The target is glutathione S-transferase from Mesorhizobium.

Target sequence: MPMITVHGRPNSSNVAKVMWTLAELGVEHRRLDVGGPFGGNKDAAYLGMNPNGLIPLLVDGPARIWESNAIVRYLGATYGAGTFWPVDAAARSLSDRWMDWGTIYLYPKVIALMTAKAPEALDKAIADVAAPCAILDGALADSRFLAGDELSIGDIPVAIHLGRLFRLAAGHLPYPNLERYFQELNARPAYRTHCLEALA

Starting antibody Fv, with heavy (HC) and light (LC) chains each numbered sequentially: VH: QVQLQQSGAEVKKPGSSVKVSCKASGGTSSSYTISWVRQAPGQGLEWMGGITRSSGTANYAQKFQGRVTITADESTSTAYMELSSLRSEDTAVYYCAQELNELGVLEYWGKGTLVTVSS VL: SYVLTQPPSASGTPGQRVAISCSGSNSNFRRLSVHWYQQLPGAAPKLLIYSMKFRASGVPDRFSGSNSGTSASLAISRLQSEDEADYYCAAADLLTDEHVFGGGTKVTVL

Predicted complex (target, then binder):
């Protein structure tokens, strides 16, 4: 039986979203080194499966899925246990919104932190994460995870960035609920493996 | 659980070189940075440099630039630190530590290798 | 490069609280992510606190980290005899990736 195959180097944050999700769901899979120094994502065969030539790409039988958030949603809907992927659409929307929010409003600010090359650029990047971190802290004041008492799809694209946030903006994140959230995630073996250790 | 096995203690003469090894086992990721930290008798901890094993890219503390060479052999999961032109002040315990790169922190430490430089 | 300054010693009796400061020598401290290491006599250092506040796996909650403007602090509450050790703060320079250690603080349990 063909197993799920993830194409992408393990130190890509977008690949890590998929790898973390698979581990949390206990889904059997393999990962192939593709992209960055490994190349292969511009070959004709790869482009036939993902025309953007980007990573990750997930193959599950006949399914060829690209966009890391689409992959997380696919895995949730297909293999989720009802808590990771809430079956009720209204309940799911309360998790799902964080997936888009994380990618649109958080990720670019984390990239600015990672790529700052001068003291002034770094100071600006640190200042710019205050607003999204305040929103996260507020949401976590009454909620263990972003959408309730259990880890769900909305946590994946947000939590993947927390290591970088607390490393690169340490001392400037006076957000106790976000701190508690990160500490709790650090207790999860799958999070440590894919979101902290692999994102070298 | 990550374990770091270091080579044994060495006694060296001034002007010579020493090469200490650090073998990692028990990890789940192929992309680890190994740092080297030394501690002279009765003194504090001093970072010397580090290497990302998968890329072979090394970074050095300015104080040791030109005297230290850090290398890695990914096939054996082993990092090496070589310190040249040894002086008595280089007598120290030399630790390797695995950096958790996403957090910039030295999470797992070897037991240390005593290098004694005596005339 | 950065200099991290710690007191050379601190002491307390069992059950007391001991705090250790770690301060930078210039305005760049605001850009540092401070970690704390414990070194028991004759042993290798062990990670205690990372990124100012987070306990490493297996570290008891009587160890805590905090920061205030230009300094970081390690606190040990309910001090125990096994806490007698050297404690080091450390940081990585975010622009150069160089690591710096403080001079260390010897904690004595009286």
């Amino acid at each position: 039986m063909p197993m799920i195959t993830v194409h992408g180097r393990p130190n890509s944050s977008n690949v890590a979203k998929v790898m973390w999700t698979l581990a949390e769901l206990g889904v059997e899979h393999r990962r192939l080194d593709v992209g960055g120094p490994f190349g292969g994502n511009k070959d004709a065969a790869y482009l036939g499966m993902n025309p953007n030539g980007l990573i990750p790409l997930l193959v599950d039988g006949p399914a060829r899925i690209w966009e890391s958030n689409a992959i997380v949603r696919y895995l949730g809907a297909t293999y989720g246990a009802g808590t990771f992927w809430p079956v009720d659409a209204a309940a799911r929307s309360l998790s799902d919104r964080w997936m888009d929010w994380g990618t649109i409003y958080l990720y670019p600010k984390v990239i600015a932190l990672m790529t700052a090359k001068a003291p002034e650029a770094l100071d600006k990047a640190i200042a710019d994460v205050a607003a999204p971190c305040a929103i996260l802290d507020g949401a976590l004041a009454d909620s263990r995870f972003l959408a309730g008492d259990e880890l769900s799809i909305g946590d994946i694209p947000v939590a993947i960035h927390l290591g970088r946030l607390f490393r690169l903006a340490a001392g400037h994140l006076p957000y106790p609920n976000l701190e508690r959230y990160f500490q709790e995630l650090n207790a999860r073996p799958a999070y440590r493996t894919h979101c902290l250790e692999a994102l070298a | 659980q990550v374990q770091l096995q270091q080579s044994g203690a060495e006694v060296k003469k001034p002007g010579s070189s020493v090469k200490v090894s650090c073998k990692a086992s028990g990890g789940t990721s192929s992309s680890y940075t190994i740092s080297w930290v030394r501690q002279a008798p009765g003194q504090g901890l001093e970072w010397m440099g580090g290497i990302t094993r998968s890329s072979g890219t090394a970074n050095y503390a300015q104080k040791f630039q030109g005297r230290v060479t850090i290398t890695a052999d990914e096939s054996t999961s082993t990092a090496y630190m070589e310190l040249s032109s040894l002086r008595s002040e280089d007598t120290a315990v030399y630790y390797c530590a695995q950096e958790l790169n996403e957090l910039g922190v030295l999470e797992y430490w070897g037991k240390g290798t005593l290098v004694t430089v005596s005339s | 490069s950065y200099v991290l300054t710690q007191p050379p010693s601190a002491s307390g009796t069992p059950g007391q609280r001991v705090a250790i400061s770690c301060s930078g020598s210039n305005s760049n401290f605001r850009r540092l992510s401070v970690h704390w290491y414990q070194q028991l006599p004759g042993a290798a250092p062990k990670l205690l606190i990372y990124s100012m506040k987070f306990r490493a796996s297996g570290v008891p909650d009587r160890f805590s980290g905090s920061n205030s403007g230009t300094s970081a602090s390690l606190a040990i509450s309910r001090l125990q005899s096994e806490d007698e050790a050297d404690y080091y703060c450390a940081a990585a320079d975010l622009l150069t990736d160089e690591h710096v250690f403080g001079g260390g603080t010897k904690v004595t349990v009286l």

All structures and binding outcomes here come from computed predictions, not from measurements.

## Mutant 1: HC E102F + LC S33A

HC E102, in CDR-H3, forms a salt bridge and a hydrogen bond with target R164 and lies against G163, L196 and L199. LC S33 grazes target F166, R167 and A170. What follows from a ring at the first position and alanine at the second?

Result: Predicted affinity decreases, so the starting design remains the parent. F102 keeps only G163 and L196, and neighboring HC L100 and L103 each lose a contact. The ring may be too bulky, though the LC swap could contribute.

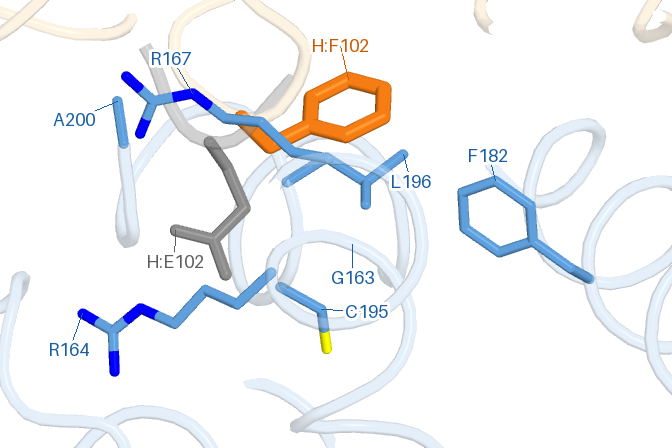
HC E102F near target G163, R164 and L196, with the old side chain gray, the new one orange and target residues blue. Here and below, any dashes link polar atoms that lie close in one sampled model; a bond that most other predictions lack is treated as absent in the text.

## Mutant 2: HC T52I + LC M52N

HC T52 has no steady hold on the target, while LC M52, in CDR-L2, rests on target A170 and G171. How does this pair of swaps fare?

Result: The mutant comes out far behind in the prediction, with no reliable pose. Polar asparagine may suit that small nonpolar patch poorly, but the two swaps cannot be separated.

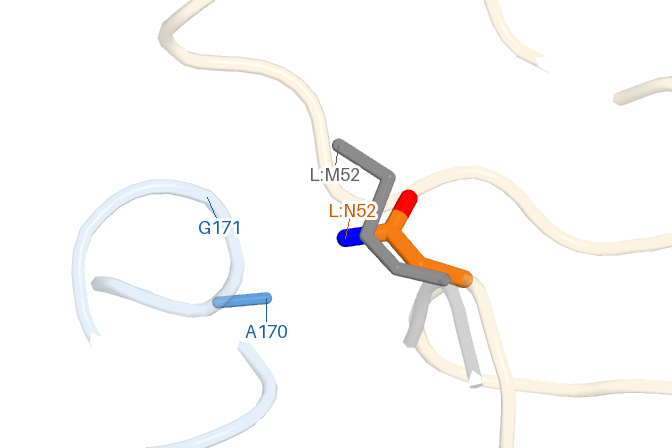
LC M52N with target A170 and G171.

## Mutant 3: HC S54I + HC E102L

HC S54, in CDR-H2, makes no lasting contact, and HC E102 pairs with target R164. What happens when both become hydrophobic?

Result: The pair is expected to enhance affinity, and this mutant becomes the parent. L102 gives up the salt bridge but lies against target G163, R164, L196, L199 and A200, and its backbone hydrogen-bonds to R167. I54 has no steady contact here. Nonpolar packing at 102 is a plausible cause, though neither swap is tested alone.

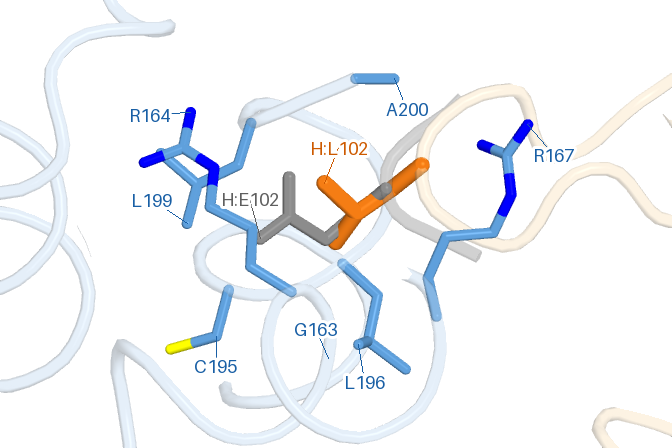
HC E102L among target G163, R164, R167, L196, L199 and A200.

## Mutant 4: HC Y32E + LC F54S

HC Y32 leans on target E197. LC F54, in CDR-L2, nestles among target F166, E179, F182 and Q183. What is the effect of trading both rings for smaller polar side chains?

Result: Predicted affinity falls sharply, and the pose is too uncertain to read. Serine probably leaves the aromatic patch uncovered, and glutamate could be repelled by target E197.

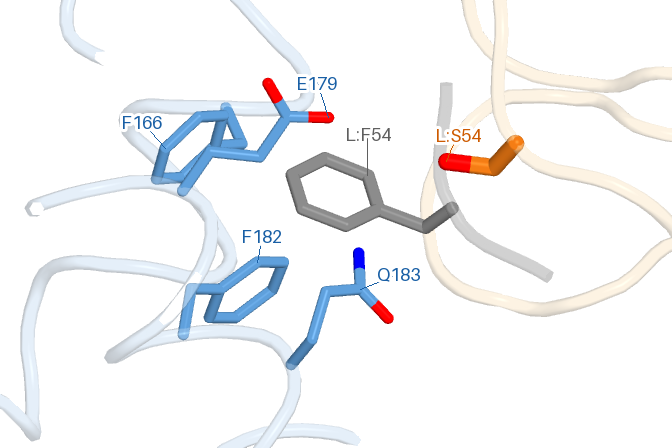
LC F54S with target F166, E179, F182 and Q183.

## Mutant 5: LC F54P

This swap alone replaces the phenylalanine lying against target F166 and F182. How does proline compare?

Result: It is predicted to weaken binding greatly, again without a trustworthy pose. Proline is largely nonpolar, but it probably lacks the ring's reach and may distort the loop.

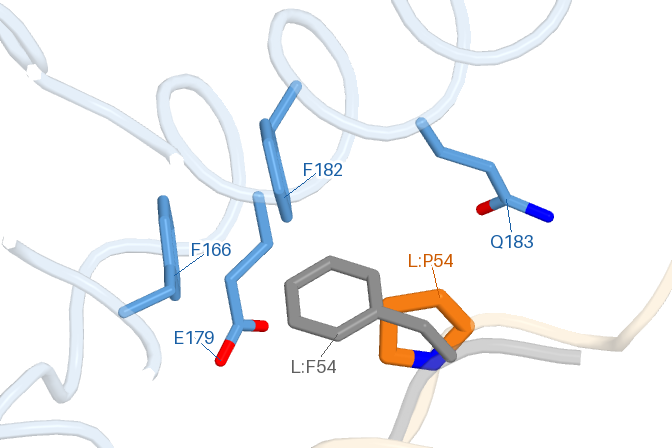
LC F54P beside target F166, E179, F182 and Q183.

## Mutant 6: LC F54Y

Tyrosine keeps the ring that meets target F166, E179, F182 and Q183, and adds a hydroxyl. What does that do?

Result: This mutant lands far behind in the prediction, and no dependable pose emerges. With serine and proline also disfavored, the site seems to need phenylalanine's particular shape, perhaps leaving no room or partner for a hydroxyl.

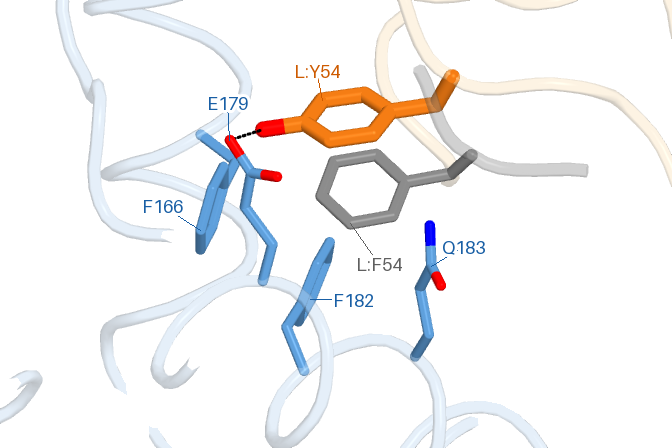
LC F54Y facing target F166, E179, F182 and Q183.

## Mutant 7: HC G104L + LC S51D

HC G104 brushes target R167, and LC S51 brushes target F166. How do added bulk and a negative charge play out here?

Result: They are expected to reduce affinity substantially. L104 presses on target R167, while D51 only grazes F166 and R167. LC L94 loses R167, and LC N67 loses its hydrogen bond to target G171. Crowding or an unpaired charge could be responsible.

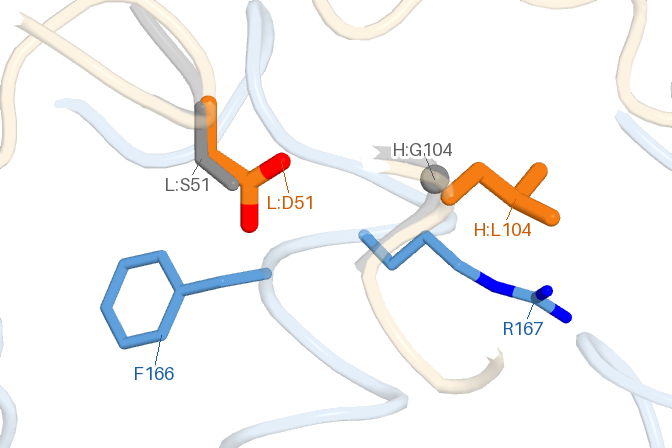
LC S51D + HC G104L around target F166 and R167.

## Mutant 8: HC L102A + LC L95F

HC L102 covers target G163, R164, L196, L199 and A200. LC L95, in CDR-L3, just reaches target A116 and K117. What if the first shrinks and the second grows?

Result: Predicted affinity increases, making this the new parent. A102 forms backbone-to-backbone hydrogen bonds with target L196 and L199, and HC N101 gains bonds to the backbone of L196 and E197. F95 settles on target K117, A118 and P119. Alanine may let CDR-H3 draw closer, although the new ring could share the credit.

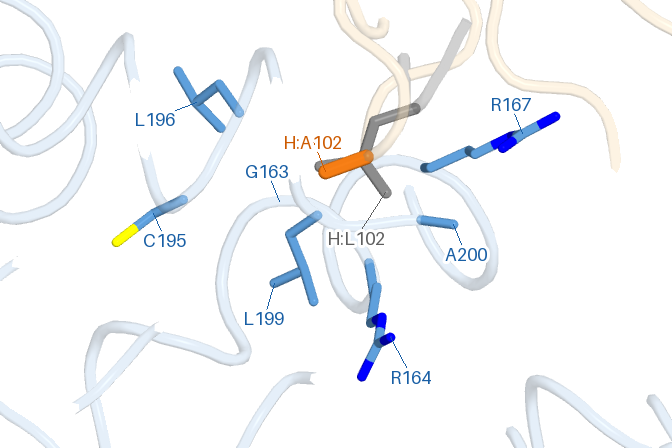
HC L102A near target G163, R164, L196 and L199.

## Mutant 9: LC R31Y

LC R31, in CDR-L1, makes a salt bridge with target D123 and touches P119 and L122. How does a neutral ring compare?

Result: The swap is predicted to strengthen binding and joins the parent. Y31 lies along target P119, L122, D123 and I126, hydrogen-bonding to D123 and the P119 backbone. Tyrosine likely suits this helix by covering its nonpolar face while still offering the aspartate a partner. Elsewhere, LC F95 loses its contacts, while HC Y108 gains a hydrogen bond to target R192 and LC S51 gains one to the F166 backbone.

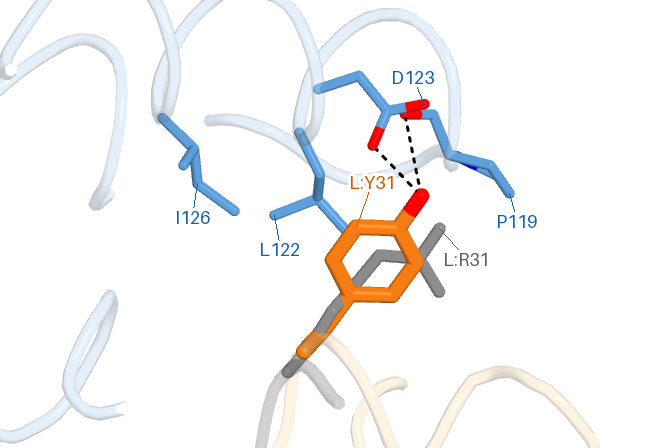
LC R31Y with target P119, L122, D123 and I126.

## Mutant 10: HC S30G + HC Y108W

HC S30 has no regular partner, whereas HC Y108 hydrogen-bonds to target R192 and E197. What comes of these two swaps?

Result: Predicted affinity is about the same, and the parent stays. Neither new residue makes a steady contact, suggesting that the tyrosine's bonds add little.

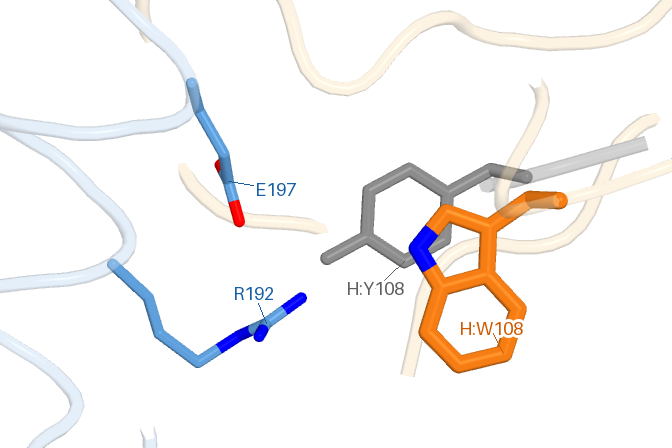
HC Y108W with target R192 and E197.

## Mutant 11: HC L100F

HC L100, in CDR-H3, sits against target L196 and E197. What does a larger hydrophobe do here?

Result: The mutant comes out level in the prediction and is not kept. F100 retains both contacts and adds target R192, but HC Y108, LC S51 and LC L94 each lose an interaction. Gains and losses may cancel.

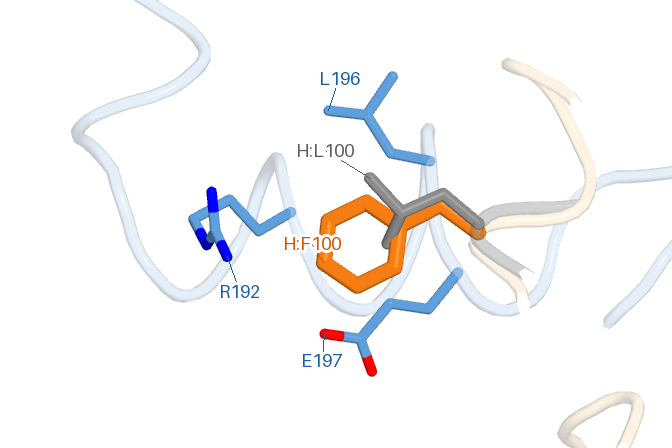
HC L100F against target R192, L196 and E197.

## Mutant 12: HC N101Q + HC A102E

HC N101 and A102 together hydrogen-bond to target R167, L196, E197 and L199, mostly through backbone atoms. What happens when 101 lengthens and 102 returns to glutamate?

Result: The pair is predicted to weaken binding. E102 restores the salt bridge with target R164, but the bonds to the L196, E197 and L199 backbone disappear, and Q101 holds only R167. The close backbone fit seems worth more than the charge pair, though either swap could disrupt it.

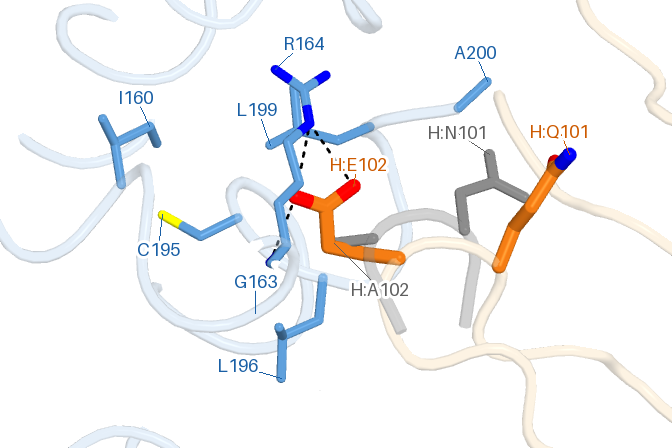
HC A102E + HC N101Q near target G163, R164, L196 and L199.

## Mutant 13: HC L103H

HC L103 tucks against target G163, F182 and L196. How does histidine fare in its place?

Result: It is expected to reduce affinity. H103 loses all those contacts and merely skims target R167, while LC S51 lets go of F166. A polar ring is probably a poor match for this hydrophobic spot.

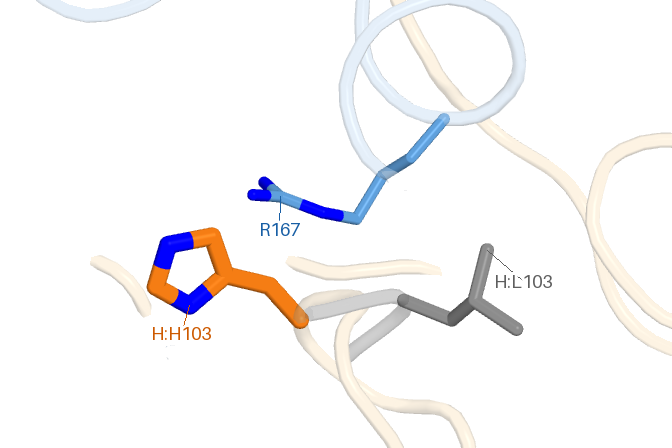
HC L103H near target R167, with the old binder overlaid on the new pose.

## Mutant 14: HC S55V

HC S55, in CDR-H2, lightly touches target P37. What does valine change?

Result: Predicted affinity hardly moves, and the parent is retained. V55 finds no steady partner, so this position is probably peripheral.

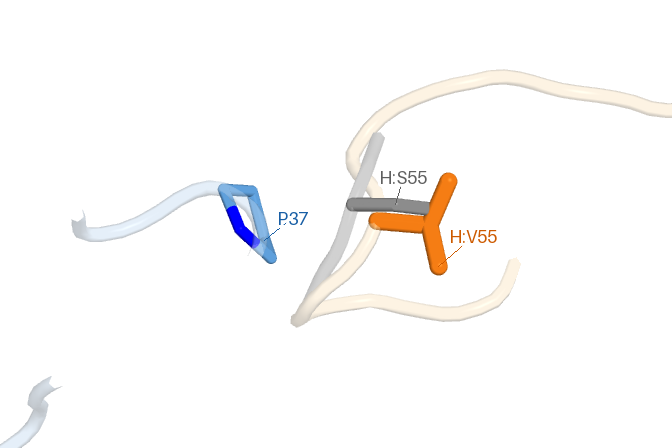
HC S55V with target P37.

## Mutant 15: HC S31L + HC Y108W

HC S31 lacks a stable contact, and HC Y108 bonds to target R192 and E197. What follows when tryptophan at 108 is paired with leucine at 31?

Result: The mutant roughly ties with the parent in the prediction and is set aside. L31 reaches target P10 and A198, and W108 rests on E197. The added packing may only offset the lost hydrogen bonds, or both may matter little.

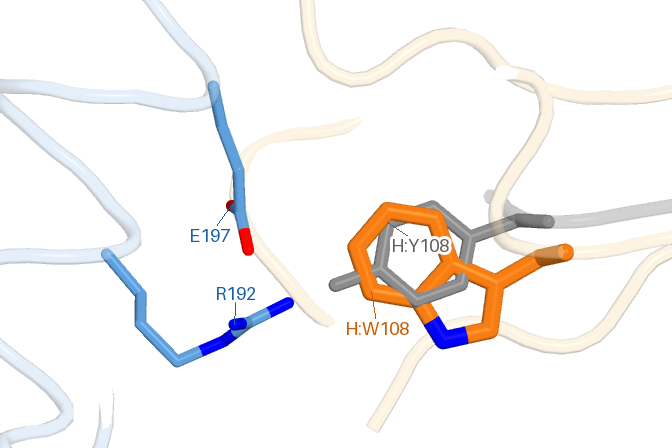
HC Y108W beside target R192 and E197.

## The best design and what the target favors

Mutant 9 is the best overall, carrying HC S54I + HC E102A + LC R31Y + LC L95F. It has a confidently modelled interface and comes out far ahead of the start in the prediction.

Final sequence: VH: QVQLQQSGAEVKKPGSSVKVSCKASGGTSSSYTISWVRQAPGQGLEWMGGITRISGTANYAQKFQGRVTITADESTSTAYMELSSLRSEDTAVYYCAQELNALGVLEYWGKGTLVTVSS VL: SYVLTQPPSASGTPGQRVAISCSGSNSNFRYLSVHWYQQLPGAAPKLLIYSMKFRASGVPDRFSGSNSGTSASLAISRLQSEDEADYYCAAADLFTDEHVFGGGTKVTVL

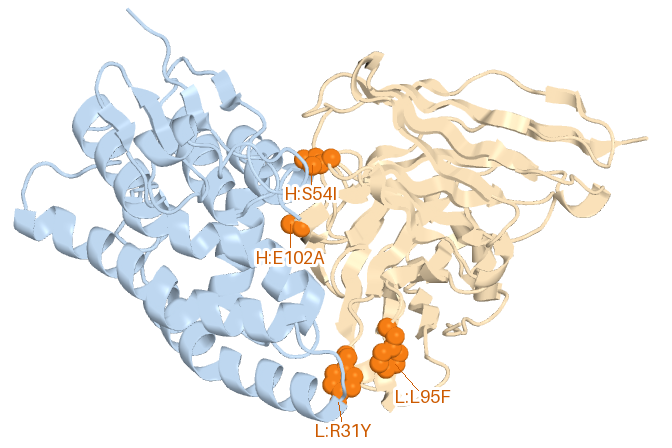
The final complex, with the target pale blue, the binder pale orange and side chains that differ from the start shown as orange spheres.

The predictions favor phenylalanine at LC 54 against target F166 and F182, leucine at HC 103 against target G163, F182 and L196, and tyrosine at LC 31 along the target helix from P119 to I126. Paired swaps also point to asparagine at HC 101 and alanine at HC 102, where the loop bonds to the target backbone at L196, E197 and L199. HC I54 touches target P10, N11 and F38 in the final model, but its contribution, like that of LC F95, is never isolated. HC 55 and 108 appear tolerant, and HC 100 accepts leucine or phenylalanine.

Avoid serine, proline and even tyrosine at LC 54, and histidine at HC 103. Be wary of phenylalanine or glutamate at HC 102, asparagine at LC 52, and added bulk or charge beside target F166 and R167, although these are tested only alongside other swaps. At target R164 and D123, the predictions favor designs with close packing and hydrogen bonds over those with the original salt bridges from HC 102 and LC 31.